Changing side chains on a nanobody against a CENP-V/GFA protein

The target is a CENP-V/GFA domain-containing protein from Alphaproteobacteria.

Target sequence: MAAETTAQHSQTGGCYCGKVRYAITERPLVKGQCHCRACQYMAGGAPQYFLLVPPTGFAWTRGRPASYQRQDVPNSVTRQFCPECGTQLVTRRQDNPAIVVKVGTLDDASRFSPRVAICHAQAQPFHHVPDGVPIFDDLPPG

Starting nanobody, numbered sequentially along the chain: EVQLVESGGGLVQAGGSLRLSCVASGITYSLYAMAWYRQPPGNERDWVATILGGSTKYADSVKGRFTVSRDNAKNTLYLQMNSLEPEDTATYYCWDEASEIWGQGTLVTVSS

All structures and binding outcomes here are computed predictions, with no laboratory measurements behind them.

Is changing the binder's K to S at position 57 and E to F at position 97 favourable or unfavourable for binding?

Prediction: Strongly unfavourable, so the starting design remains the parent, the best design so far on which changes are made. In CDR2, K57 lies against the target's I135 and F136 and hydrogen-bonds to the I135 backbone; serine keeps only the F136 contact. In CDR3, phenylalanine touches the target's R115 and P134 but cannot form glutamate's salt bridge with R115. Either change could be responsible.

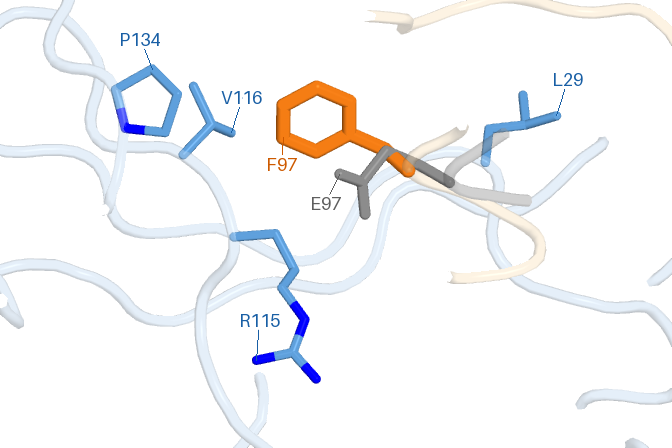
E to F at position 97 near target L29, R115, V116 and P134, with the old side chain gray, the new one orange and target residues blue. The close-ups each come from a single predicted structure, whose polar contacts are dashed; the text counts only contacts that most of the models share.

Relative to the parent, does T to G at position 50 with T to Y at position 56 give a tighter or a looser binder?

Prediction: Looser. T50 rests on the target's F136, and glycine has no side chain to fill that space. Position 56 only grazes F136, whether threonine or tyrosine. Lost packing is a plausible cause, though the two changes are not separated.

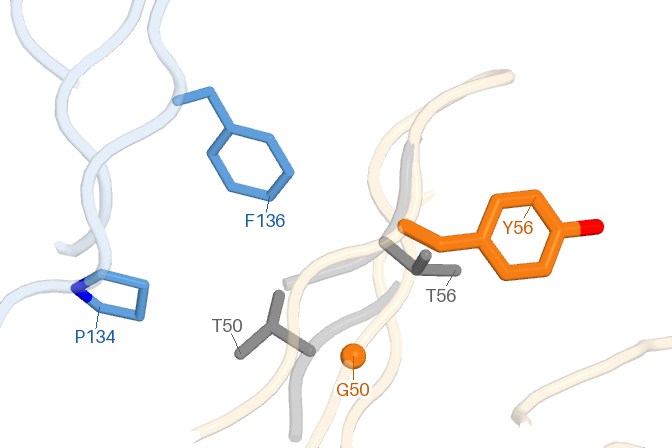
T to G at position 50 and T to Y at position 56, with target P134 and F136.

Is binding preserved after S to I at position 55?

Prediction: No, it is reduced. Isoleucine keeps serine's contacts with the target's F136 and P140 and adds P141. However, the binder's G54 loses its backbone hydrogen bond to P141, and the binder's Y32 loses its hydrogen bond and packing with target G142. The bulkier side chain seems to disturb the fit of the target's C-terminal tail.

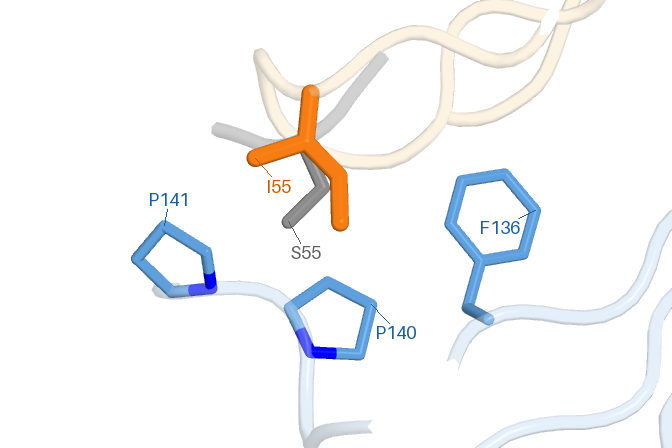
S to I at position 55, with target F136, P140 and P141.

What happens to binding with Y to F at position 32?

Prediction: Binding decreases sharply. In CDR1, Y32 sits against the target's V30, L52 and G142 and hydrogen-bonds to the G142 backbone. Phenylalanine keeps V30 and L52 but lets go of G142. The two side chains differ only by a hydroxyl, which suggests that this group is an important anchor for the tail.

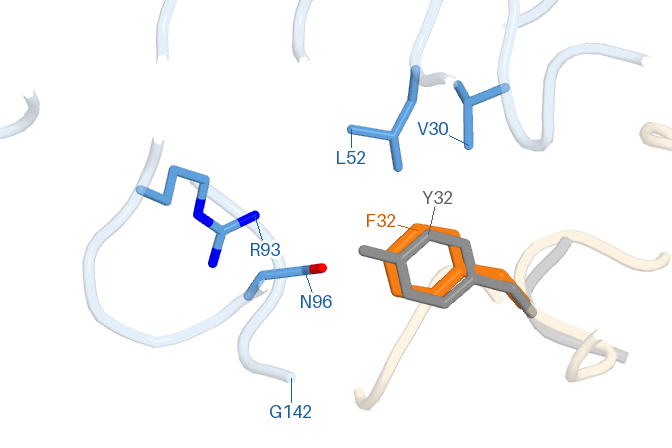
Y to F at position 32, with target V30, L52, R93, N96 and G142.

Is T to A at position 56 favourable or unfavourable?

Prediction: Favourable, and this design becomes the parent. Both threonine and alanine only brush the target's F136, so the contacts do not explain the gain.

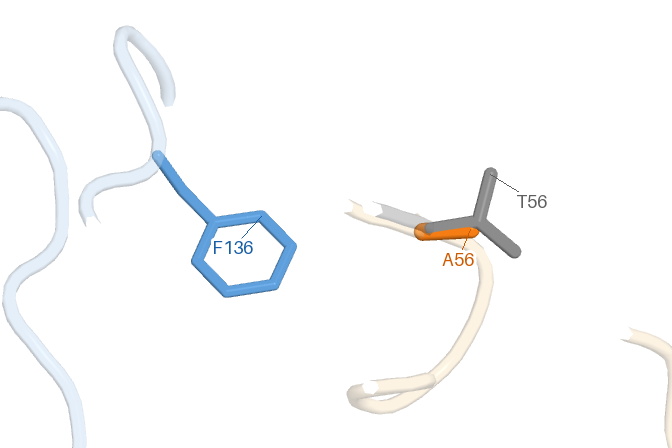
T to A at position 56, beside target F136.

Does G to K at position 53 make a tighter or a looser binder than the parent?

Prediction: Much looser. Glycine scarcely meets the target's P141, whereas lysine lies along P140, P141 and G142 and hydrogen-bonds to the G142 backbone. In exchange, the binder's Y32 loses its hold on G142, and its T50 leaves target F136. The new contacts appear to displace more valuable ones.

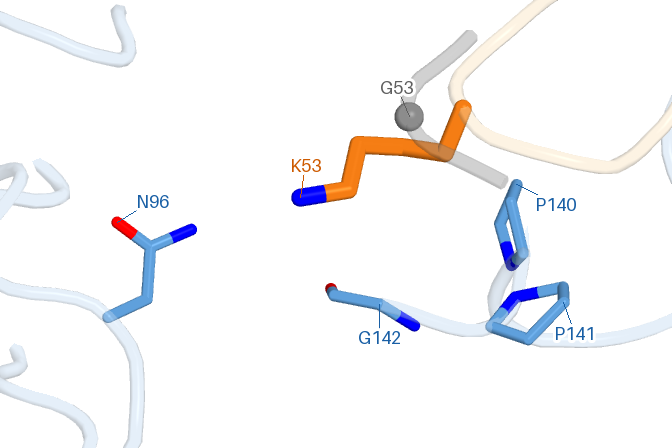
G to K at position 53, with target N96, P140, P141 and G142.

Is binding preserved with Y to G at position 32 and L to F at position 52?

Prediction: No, it is greatly reduced. In the parent, Y32 links the target's V30 to its tail, while the binder's L52 nestles among target V30, V116, F136 and P140. The new design cannot be placed reliably on the target, so its contacts are unknown. Removing one ring and crowding a hydrophobic patch with another could both contribute.

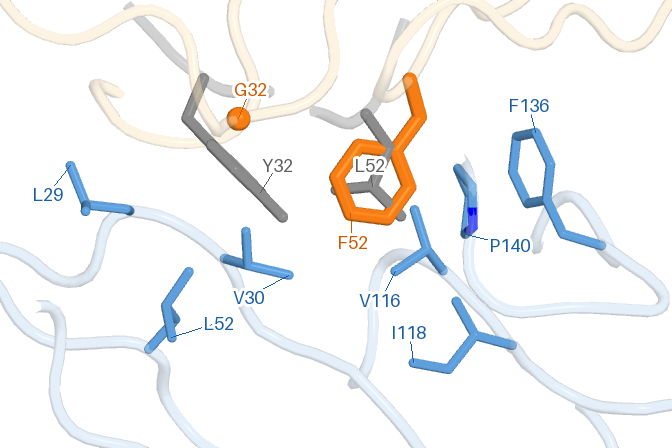
Y to G at position 32 and L to F at position 52, with target residues including V30, L52, V116, F136 and P140.

What happens to binding with Y to L at position 32 and S to T at position 99?

Prediction: Binding falls a long way. Leucine touches the target's L29 and V30 but misses its L52 and G142, which tyrosine reaches. Threonine sits more closely on target R27 than serine does. Contacts also shift elsewhere: among other differences, the binder's framework residues Y37 and W47 lose their links to target R115 and P134, respectively. The loss of tyrosine is the likelier cause, given the phenylalanine result at that position.

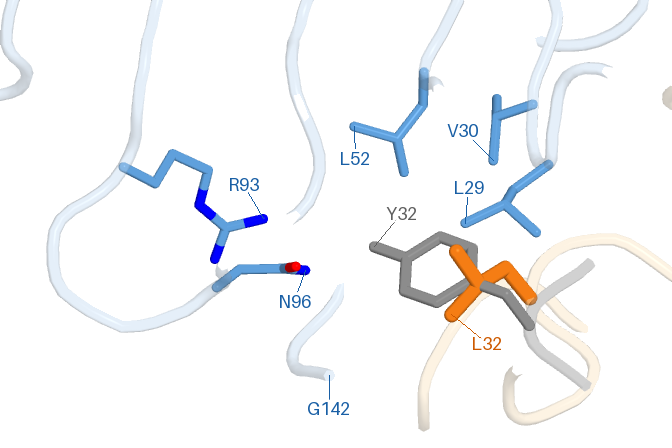
Y to L at position 32, with target residues including L29, V30, L52 and G142.

Are A to Q at position 98 and S to Y at position 99 together favourable or unfavourable?

Prediction: Favourable, and both join A56 in the new parent. Alanine touches only the target's L29, while glutamine extends along R27, P28 and L29 and hydrogen-bonds to the R27 backbone. Position 99 skims R27 before and after. The binder's Y29 also gains target P54 and P55, although its E100 gives up a salt bridge with R27. A long polar side chain plausibly suits this exposed backbone, but the credit belongs to the pair.

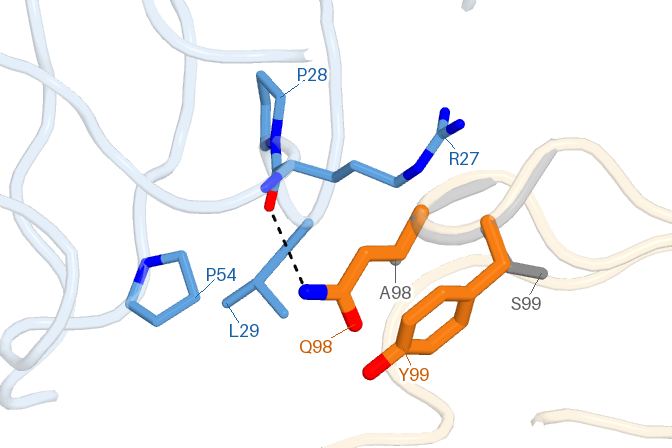
A to Q at position 98 and S to Y at position 99, with target R27, P28, L29 and P54.

Is a design with Y to F at position 29 and G to D at position 54 tighter or looser than the parent?

Prediction: Much looser. Y29 rests on the target's P54 and P55, but phenylalanine finds no lasting contact. Aspartate keeps glycine's backbone hydrogen bond with target P141 and adds packing there, while the binder's Y32 comes away from G142. Either change, or both, could drive the drop.

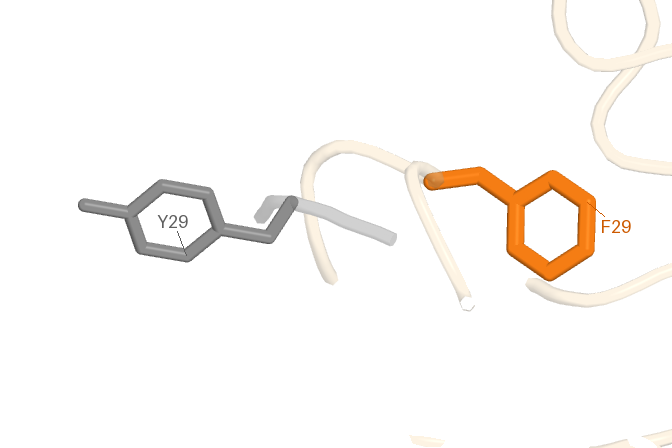
Y to F at position 29, with the old binder laid onto the new pose and no target residue near enough to draw.

Is binding preserved after G to Y at position 53?

Prediction: No, it is far weaker. Glycine sits at the edge of the target's P141, and modelling gives no dependable arrangement for the tyrosine design. Taken with the lysine result, this suggests that a large side chain is hard to accommodate beside the tail.

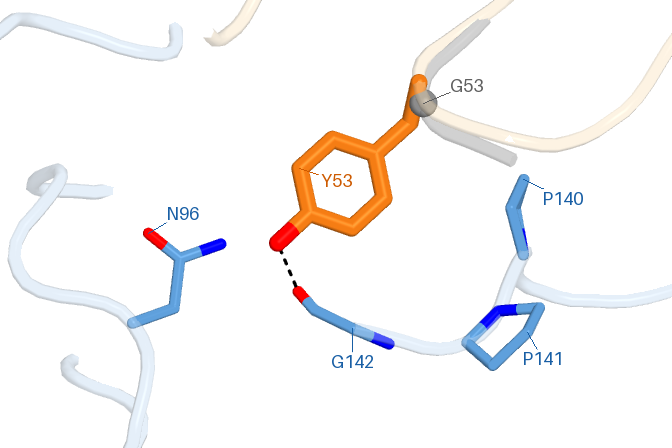
G to Y at position 53, with target N96, P140, P141 and G142.

What happens to binding with S to R at position 30 and Y to D at position 32?

Prediction: Binding decreases steeply. The parent's S30 hardly reaches target L29, whereas its Y32 engages target V30, L52 and G142. The new complex is too uncertain to read contacts from. A short, charged aspartate is probably a poor partner for that hydrophobic surface, though arginine may add to the cost.

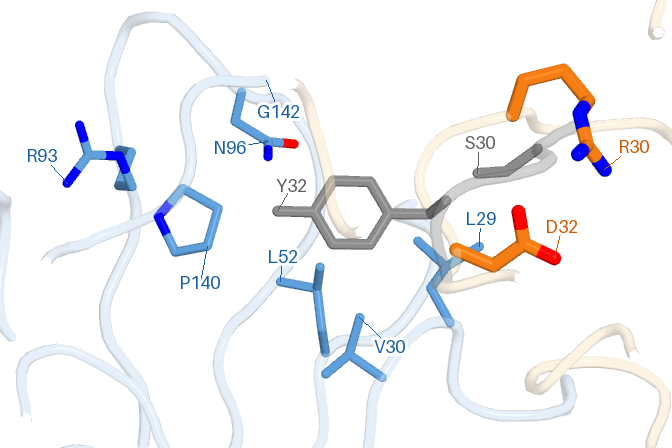
S to R at position 30 and Y to D at position 32, with target residues including L29, V30, L52 and G142.

Is Y to G at position 32, on its own, favourable or unfavourable?

Prediction: Strongly unfavourable. Glycine gives up tyrosine's packing and hydrogen bond, leaving only faint contact with the target's L29 and V30. The effect spreads: the binder's Y29 leaves target P54 and P55, and the binder's L52 leaves target V30. Y32 therefore seems to help seat its neighbours too.

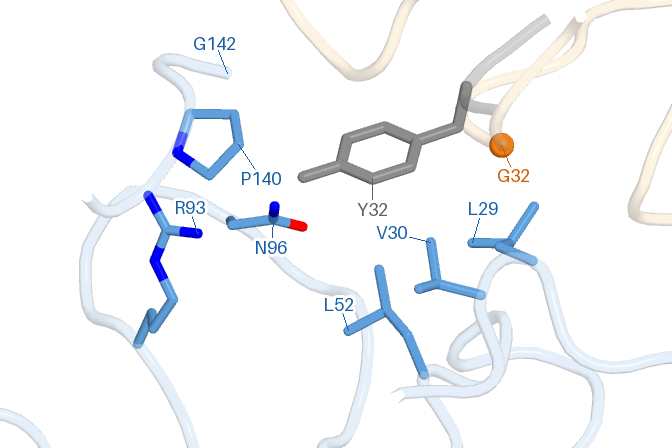
Y to G at position 32, with target residues including L29, V30, L52 and G142.

Does E to W at position 97 give a tighter or a looser binder than the parent?

Prediction: Much looser. Tryptophan stays against the target's R115 and adds P134, but glutamate's salt bridge with R115 is gone. The binder's E100 picks up a bridge to R115 and its Y99 settles on target R27, without making up the difference. The large ring may fit too poorly to repay the loss of glutamate.

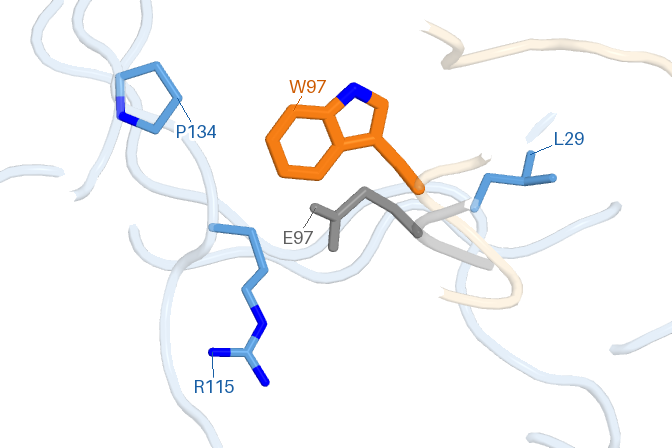
E to W at position 97, with target L29, R115 and P134.

Is binding preserved with Y to T at position 29?

Prediction: No, it is reduced. Tyrosine lies on the target's P54 and P55, while threonine makes no consistent contact, and the binder's Q98 also loses target P28. Aromatic rings pair well with prolines, and threonine is probably too short to reach them.

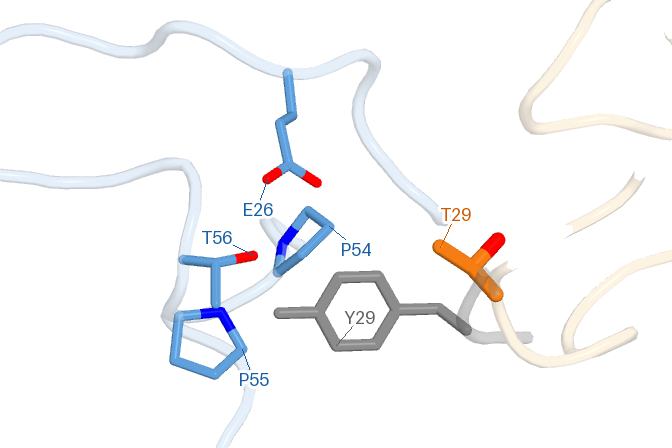
Y to T at position 29, with target E26, P54, P55 and T56.

What happens to binding with E to Y at position 97?

Prediction: Binding increases, and this design becomes the parent. Tyrosine gives up the salt bridge but remains against the target's R115 and also reaches V30. The binder's E100 bridges to R115 and its Y99 meets target R27. Both of those also happen with tryptophan, so they cannot explain the gain alone. The likelier difference is that tyrosine contacts V30, whereas tryptophan and the earlier phenylalanine contact P134.

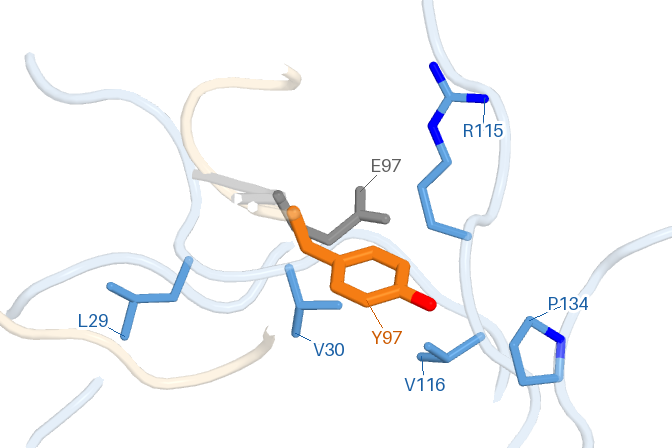
E to Y at position 97, with target L29, V30, R115, V116 and P134.

Are Y to M at position 29 and Y to F at position 97 together favourable or unfavourable?

Prediction: Unfavourable. Methionine holds none of Y29's contacts with the target's L29, P54 and P55. Phenylalanine keeps target R115 but loses V30, and the binder's Q98 slips off target P28. Both tyrosines may matter, though this design cannot divide the cost between them.

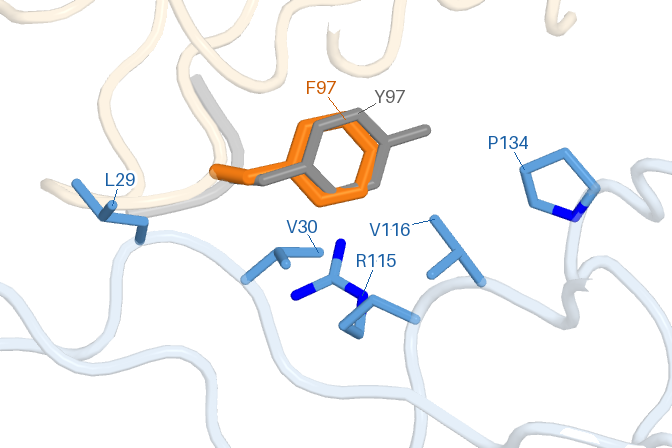
Y to F at position 97, with target L29, V30, R115, V116 and P134.

The best design overall carries T to A at position 56, E to Y at position 97, A to Q at position 98 and S to Y at position 99. It is predicted to bind far better than the starting nanobody, and its interface is modelled with confidence.

Final sequence: EVQLVESGGGLVQAGGSLRLSCVASGITYSLYAMAWYRQPPGNERDWVATILGGSAKYADSVKGRFTVSRDNAKNTLYLQMNSLEPEDTATYYCWDYQYEIWGQGTLVTVSS

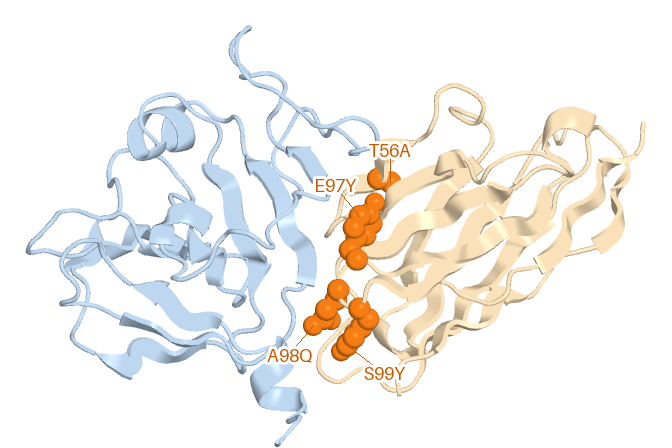
The whole final complex, with the target pale blue, the binder pale orange and side chains that differ from the start as orange spheres.

Against this target, the predictions favour tyrosine at binder positions 29, 32 and 97. Y32 covers the target's L29, V30 and L52 and hydrogen-bonds to G142, and every design that replaces it fares far worse. Y29 lies on target L29, P54 and P55, and Y97 spans target V30 and R115. Nearby, the favoured binder has Q98 and Y99 against target R27, and an acidic E100 to pair with target K31 and R115.

Along the target's C-terminal stretch, P134 to G142, the predictions favour hydrophobic packing from the binder's W47 and L52, supported by its T50 and K57, with small residues at positions 53 to 56. They argue against bulk at binder positions 53 and 55, tryptophan at 97, a short side chain at 29, and any added contact that costs Y32 its hold on the target's tail.